# Mutating a nanobody against a bacterial HicB family protein

The starting design was a 121-residue nanobody that sat with its CDR2 along an exposed strand of the target, a bacterial HicB family protein.

Target: MMRYRGYEARVEPDPRAGILHGEVVGIRDVITFQAESADQIEQAFHDSVDYYLGFCRRRGEHPETPGQ

Starting nanobody: QVQLVETGGGLVQPGGSLRLSCAASGFDISGYAFGWARQVPGKGLEWVSYIYDSTFFLYQDSVKGRFTISRDNAKSTVYLQMNSLKPEDTAVYYCATEGLSDLDDSSTISWGQGTQVTVSS

Predicted starting complex, target first:
């Protein structure tokens, strides 16, 4: 699993679409991301977490944190 | 000038489906995050789902597995496919754009006028 800023994600291939799909785990809301290659999927993960944290801040909301 | 127009709302029975569309004009949507928020009667505005480009997606827990957001940049349109609708999904749904990061954030670049979704027997 990938880790970034305290979040973890799992990745699975989608051979039909020719891409990789990822999902952040351990939170109730859904954050998913996708890319065409292993290098790109890691960047998409980082970007999704960075956006989510900014999204929560702009709304004055606490971001969910995984388990403990 | 930026304009967002929502369509696709209506009255539907529980378990039914609707597809909302948000047509954007006045800017290139490829550089923006787009999303849907809803105003439930008697409650505040709550975010539902956001999409950035075709790269990452957010969904609120309450719509997980039932709603799917997508975009078609060539048509300057964002969609929300709503399946397995419940009475608590009844709301005015607004399409909105947001900045891509805190550094570029004009936070509420634009909102549409809203489209009513009513889920009732």
């Amino acid at each position: 699993m990938m880790r970034y800023r305290g979040y973890e994600a799992r990745v699975e291939p989608d051979p039909r679409a020719g891409i990789l799909h990822g999902e952040v785990v351990g939170i109730r809301d859904v954050i998913t991301f996708q890319a065409e290659s292993a290098d790109q999927i890691e960047q998409a993960f980082h970007d999704s977490v960075d956006y989510y944290l900014g999204f929560c801040r702009r709304r004055g909301e606490h971001p969910e944190t995984p388990g403990q | 000038q930026v304009q967002l127009v929502e369509t696709g709302g209506g009255l539907v029975q529980p378990g039914g489906s609707l597809r909302l569309s948000c047509a954007a004009s006045g800017f290139d949507i490829s550089g923006y995050a787009f999303g849907w928020a809803r105003q439930v009667p008697g409650k505040g505005l709550e975010w539902v789902s956001y999409i950035y480009d075709s790269t990452f997606f957010l969904y609120q827990d309450s719509v997980k597995g039932r709603f799917t957001i997508s975009r078609d940049n060539a048509k300057s349109t964002v969609y929300l496919q709503m399946n397995s609708l419940k009475p608590e999904d009844t709301a005015v749904y607004y399409c909105a754009t947001e900045g891509l990061s805190d550094l570029d954030d004009s936070s509420t670049i634009s909102w549409g006028q809203g489209t009513q979704v009513t889920v009732s027997s």

Numbering runs sequentially along each chain, without antibody conventions. All structures and binding outcomes here were computed; none was measured.

The binder's T55, F57 and Y59 paired backbone to backbone with the target's Q34, T32 and V30. Its A33, W47, Y50, F56 and L58 covered a helical face around target Y51 and F55, while E98 and D102 in CDR3 formed salt bridges with that helix's arginines. Each step mutated the best design so far, the working design.

## Step 1: Y59F

Binder Y59 lay against target V30 and shared a backbone hydrogen bond with it. Y59F yielded a binder predicted to grip less firmly than the start. Phenylalanine kept both interactions, so the contacts did not explain the cost of losing the hydroxyl. Tyrosine stayed.

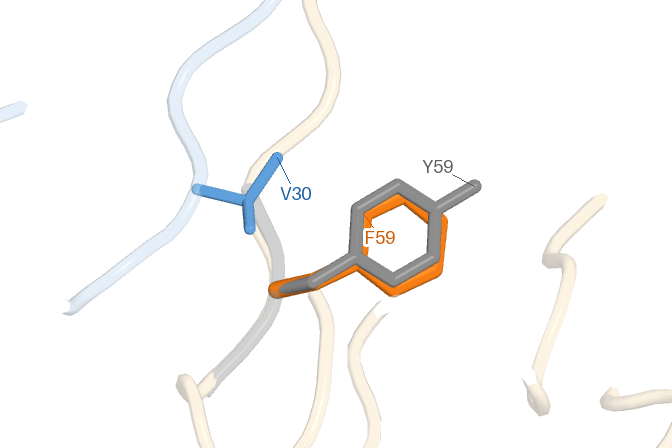
Y59F beside target V30, with the old side chain gray, the new one orange and target residues blue. These views use one predicted model apiece and draw its polar contacts as dashes; the text counts only contacts that most of the models share.

## Step 2: S106Y

Binder S106, in CDR3, had no lasting contact with the target. S106Y made predicted binding stronger and entered the working design. The tyrosine settled against target Y51 and R58 and made a backbone hydrogen bond to R58. Its ring probably supplied a broad surface for the aromatic and arginine side chains that serine could not reach.

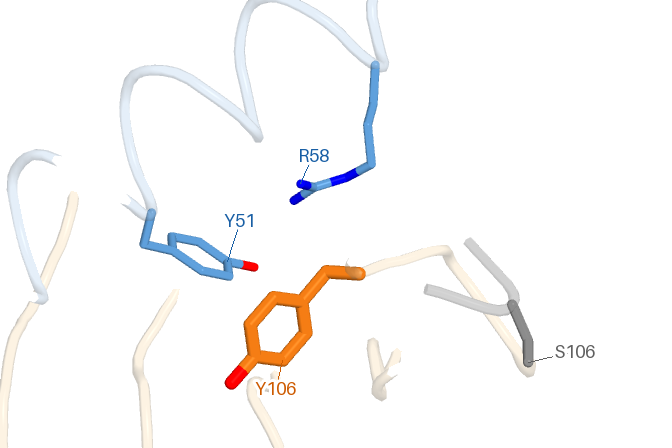
S106Y with target Y51 and R58, the old binder superimposed on the new pose.

## Step 3: S54A/Y106K

Binder S54 made a backbone hydrogen bond to target Q34, and Y106 lay against target Y51 and R58. S54A/Y106K weakened modelled binding and was dropped. Alanine kept the bond, but lysine only grazed R58. Binder Y52 gained contact with target Y51 as A33 and L58 lost theirs, and binder T55 left target A44. A positive charge beside arginine may have been unfavorable, though the mutations were not separated.

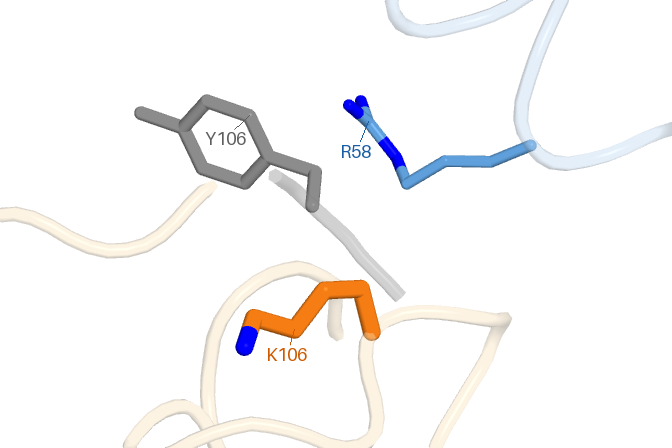
Y106K near target R58, the old binder superimposed on the new pose.

## Step 4: F56I/S101E

Binder F56 touched target F33, D47, S48 and Y51, while S101 had no stable partner. F56I/S101E was predicted to benefit binding, and both mutations were carried forward. Isoleucine touched only D47 and S48, and E101 remained unengaged. Binder Y52 now reached target Y51, while binder S54 and T55 lost their respective contacts with Q34 and A44. A smaller residue at 56 may have seated better, or the added negative charge may have suited the nearby arginines.

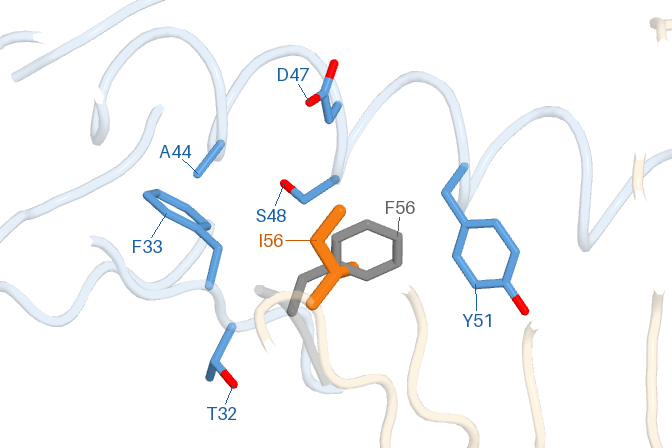
F56I among target F33, D47, S48 and Y51.

## Step 5: Y50Q/I56P

Binder Y50 rested on target F55, and I56 on target D47 and S48. With Y50Q/I56P, predicted binding deteriorated sharply, and the pair was discarded. The complex could not be modelled reliably. Proline might have distorted the paired strand, and glutamine removed an aromatic surface, but neither could be singled out.

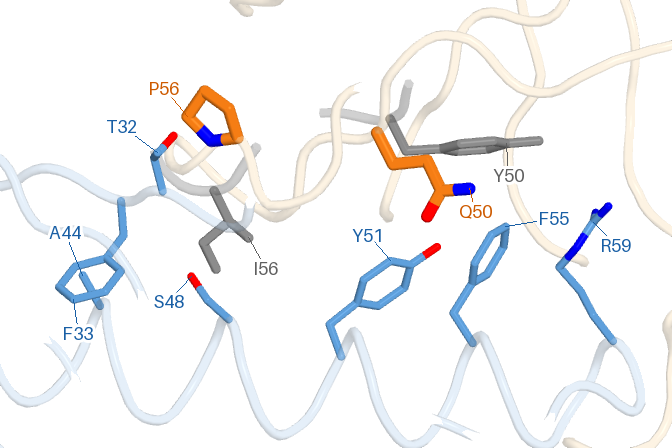
Y50Q and I56P near target F33, S48, Y51 and F55.

## Step 6: L58V/L100F

Binder L58 nestled among target I31, Y51, Y52 and F55, and L100 touched target Y51. L58V/L100F gave a binder expected to hold far less firmly, and it was set aside. F100 still met Y51, but valine retained only I31. The shorter side chain plausibly underfilled the hydrophobic pocket, although phenylalanine could also have contributed.

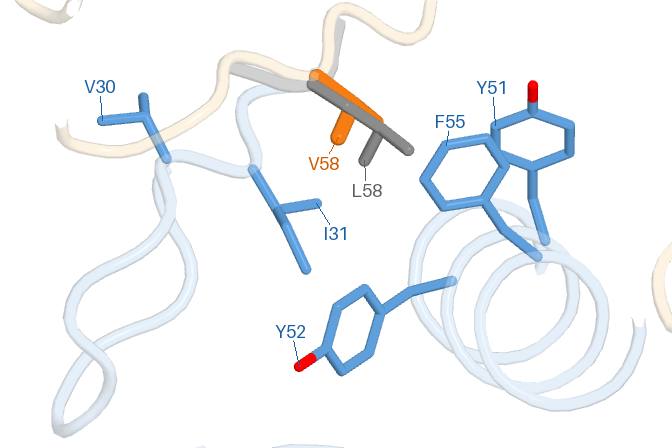
L58V among target I31, Y51, Y52 and F55.

## Step 7: Y52Q/F57N

Binder Y52 touched target Y51, while F57 paired with the backbone of target T32 and leaned on Q34. Y52Q/F57N made computed binding much weaker and was not kept. Glutamine still touched Y51. Asparagine preserved the pairing and added a hydrogen bond to T32, but lost Q34. The polar replacements may have given up more in packing than that bond returned.

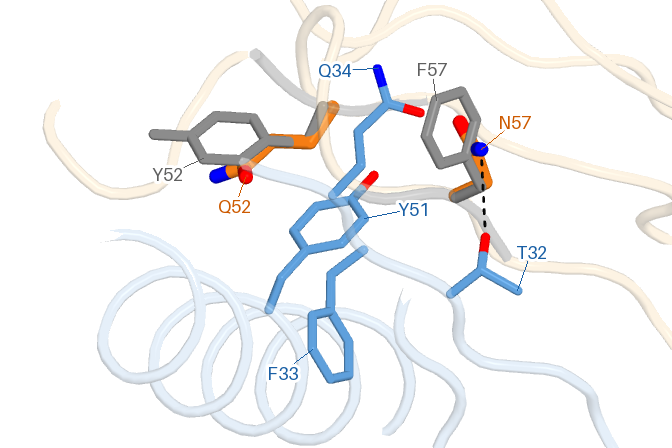
Y52Q and F57N with target T32, Q34 and Y51.

## Step 8: L100W

Binder L100 lay against target Y51. L100W had essentially no effect on predicted binding, so leucine remained. Tryptophan found no consistent partner, suggesting that the leucine contact contributed little and that extra bulk here was tolerated.

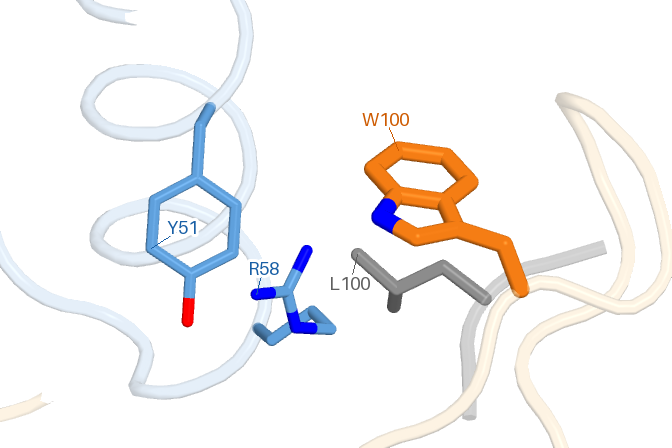
L100W near target Y51 and R58.

## Step 9: S54N

Binder S54 now only brushed target Q34. S54N was predicted to be neutral for binding and was not adopted. Asparagine restored the backbone hydrogen bond to Q34, and binder I56 reached target Y51. Those additions apparently counted for little.

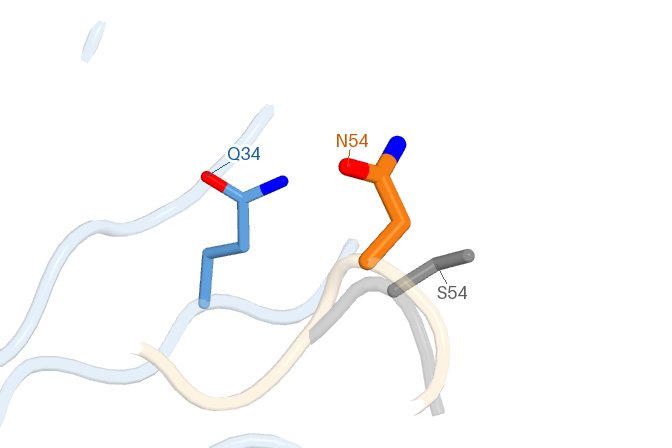
S54N beside target Q34.

## Step 10: Y52F/I56F

Binder Y52 met target Y51, and I56 met target D47 and S48. Under Y52F/I56F, modelled binding fell far below that of the working design, which stood. F52 kept its contact, F56 regained target F33 and Y51, and binder S54 recovered its bond to Q34. The richer contacts did not explain the loss. Crowding between the rings was one possibility, and the missing hydroxyl another.

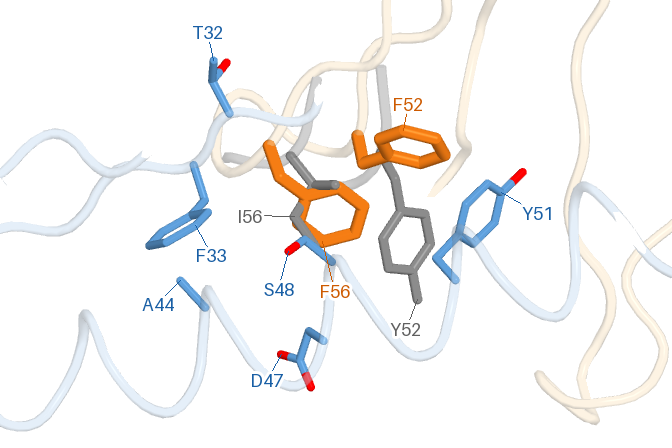
Y52F and I56F with target F33, D47, S48 and Y51.

## Step 11: L100Q

The binder's L100 still touched target Y51. L100Q produced a binder predicted to grip about as firmly, and the working design was unchanged. Glutamine made no persistent contact, while target R59 exchanged binder W47 for Y50 and a salt bridge with E98. As with tryptophan, the contact at 100 seemed dispensable.

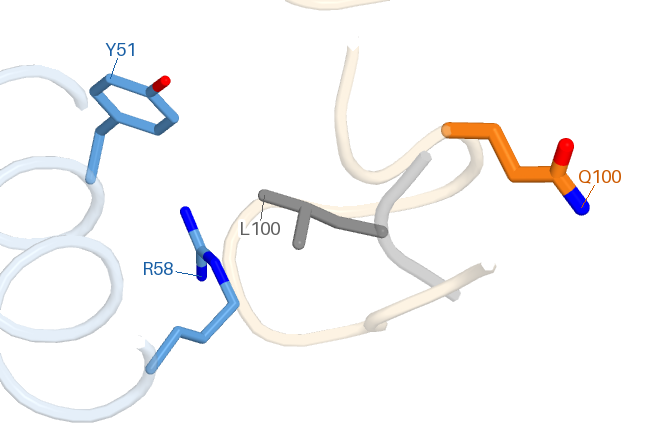
L100Q near target Y51 and R58.

## Step 12: E98M

Binder E98 hydrogen-bonded to target Y51 and formed a salt bridge with target R58. E98M made predicted binding far weaker, so glutamate stayed. Methionine lay against R58 but could replace neither polar interaction. Since this mutation came alone, it argued strongly for a carboxylate between the tyrosine hydroxyl and the arginine.

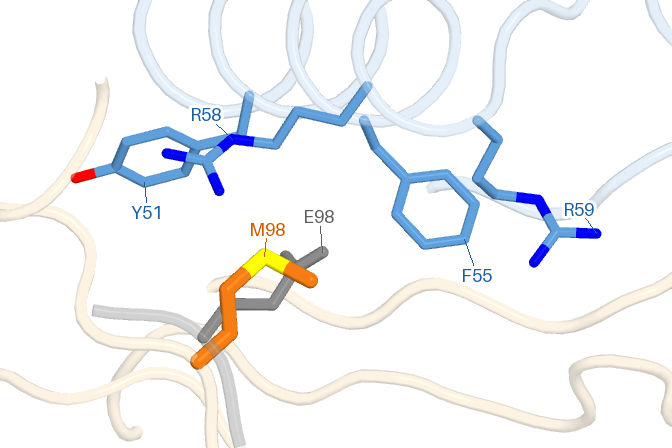
E98M among target Y51, F55, R58 and R59.

## Step 13: Y50V/L103I

Binder Y50 lay on target F55, and L103 had no regular contact. Y50V/L103I reduced computed binding and was abandoned. Valine touched target Y51 as well as F55, and isoleucine skimmed target R57 and R58. Valine may have covered F55 less well than a ring, but the contacts did not settle the cause.

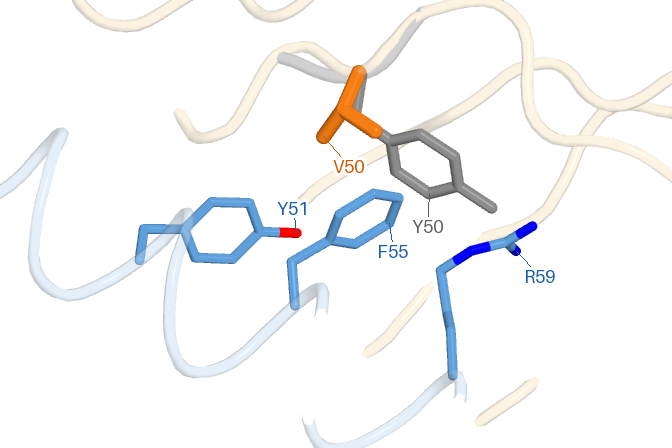
Y50V with target Y51, F55 and R59.

## Step 14: L58R

Binder L58 occupied the pocket formed by target I31, Y51, Y52 and F55. L58R was predicted to be severely detrimental, and leucine was retained. No trustworthy placement emerged for the variant. A long, charged side chain was probably hard to bury there, which fit the earlier suggestion that this pocket was selective.

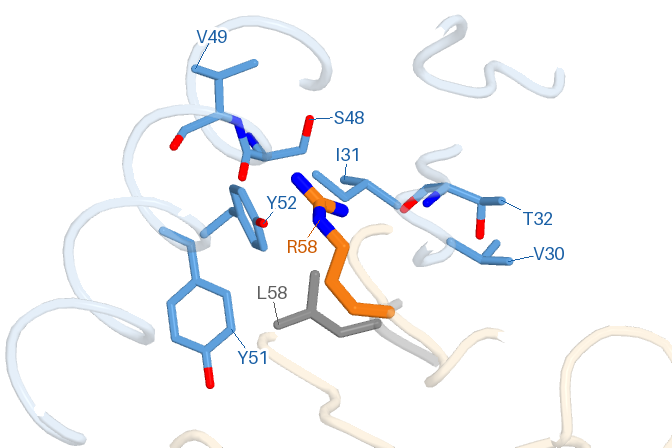
L58R near target I31, Y51 and Y52, the variant superimposed on the earlier design's pose.

## Step 15: Y52V/S54D

Binder Y52 contacted target Y51, and S54 lightly touched target Q34. With Y52V/S54D, predicted binding improved, and this became the working design. Valine kept the Y51 contact and aspartate made a backbone hydrogen bond to Q34, while binder L58 lost touch with target Y52. Asparagine had made that bond without benefit, so valine's compactness or aspartate's charge seemed likelier explanations, though neither was isolated.

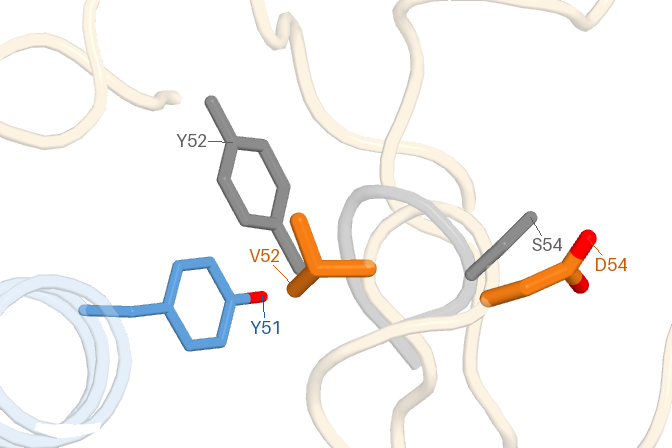
Y52V and S54D, with target Y51.

## Step 16: G99E/T108I

Neither binder G99 nor T108 engaged the target consistently. G99E/T108I left the expected grip about the same and was not taken forward. Both replacements also stayed clear of the target, which probably explained their indifference.

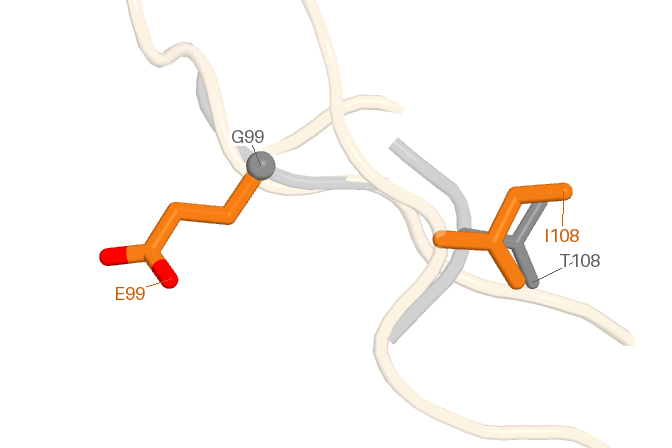
G99E and T108I, with no target residue close enough to draw.

## Step 17: T55S/L103D

Binder T55 paired with the backbone of target Q34, and L103 now rested on target D47. T55S/L103D made no appreciable difference to modelled binding, and neither was retained. Serine preserved the pairing, as expected for a main-chain interaction. Aspartate lost D47, while binder D105 gained a salt bridge with target R57, perhaps in compensation.

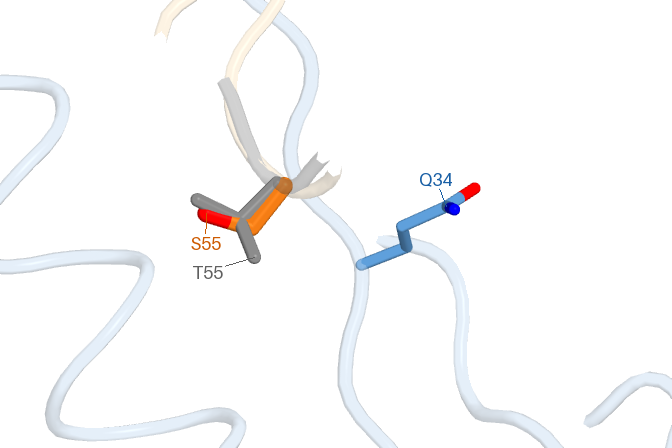
T55S beside target Q34.

## Step 18: I56G

Binder I56 sat against target D47 and S48. I56G weakened predicted binding, so isoleucine remained. Glycine came only marginally close to target T32, F33 and S48, although binder L58 regained target Y52. Removing the side chain probably left a gap and loosened the strand.

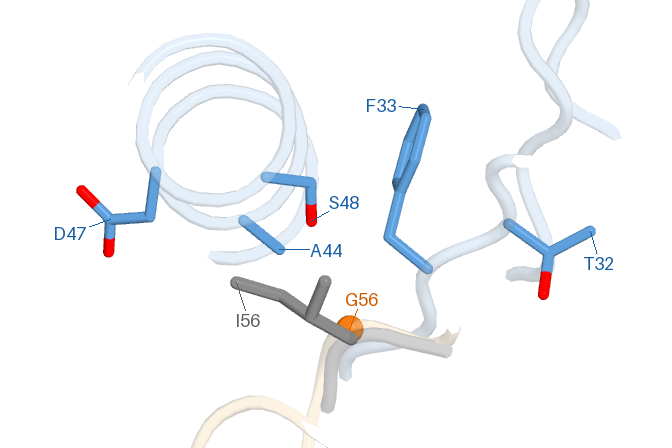
I56G near target T32, F33, D47 and S48.

## The final design

The best design came from step 15 and carried Y52V/S54D/F56I/S101E/S106Y. It was predicted to bind far better than the start, with a confidently modelled interface.

Final nanobody: QVQLVETGGGLVQPGGSLRLSCAASGFDISGYAFGWARQVPGKGLEWVSYIVDDTIFLYQDSVKGRFTISRDNAKSTVYLQMNSLKPEDTAVYYCATEGLEDLDDYSTISWGQGTQVTVSS

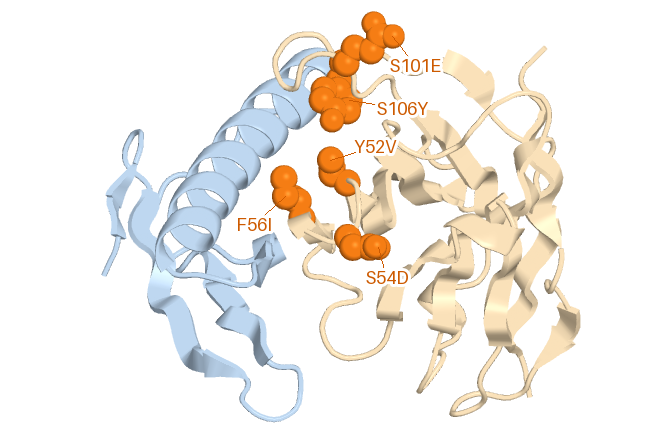
The final complex, with the target pale blue, the binder pale orange and side chains changed from the start as orange spheres.

## What this target wants

The predictions favored a binder that paired its backbone with target V30, T32 and Q34 while covering Y51 and F55 on the neighboring helix. Along that strand, they favored tyrosine at binder 59, leucine in the hydrophobic pocket at 58 and a medium-sized aliphatic residue at 56. Aromatics at 50 and 57, valine at 52 and aspartate at 54 belonged to the best combination, though those choices were assessed only in pairs.

In CDR3, the clearest preferences were glutamate at 98, bonding to target Y51, R58 and finally R59, and tyrosine at 106, lying against Y51 and R58. Binder positions 55, 99, 100, 103 and 108 appeared more forgiving.

The predictions argued against arginine at binder 58, glycine at 56, phenylalanine at 59 and replacing the acid at 98 with methionine. Valine at 58, proline at 56 and lysine at 106 were also suspect, on the evidence of paired mutations. Additional contacts alone were no guarantee of stronger predicted binding.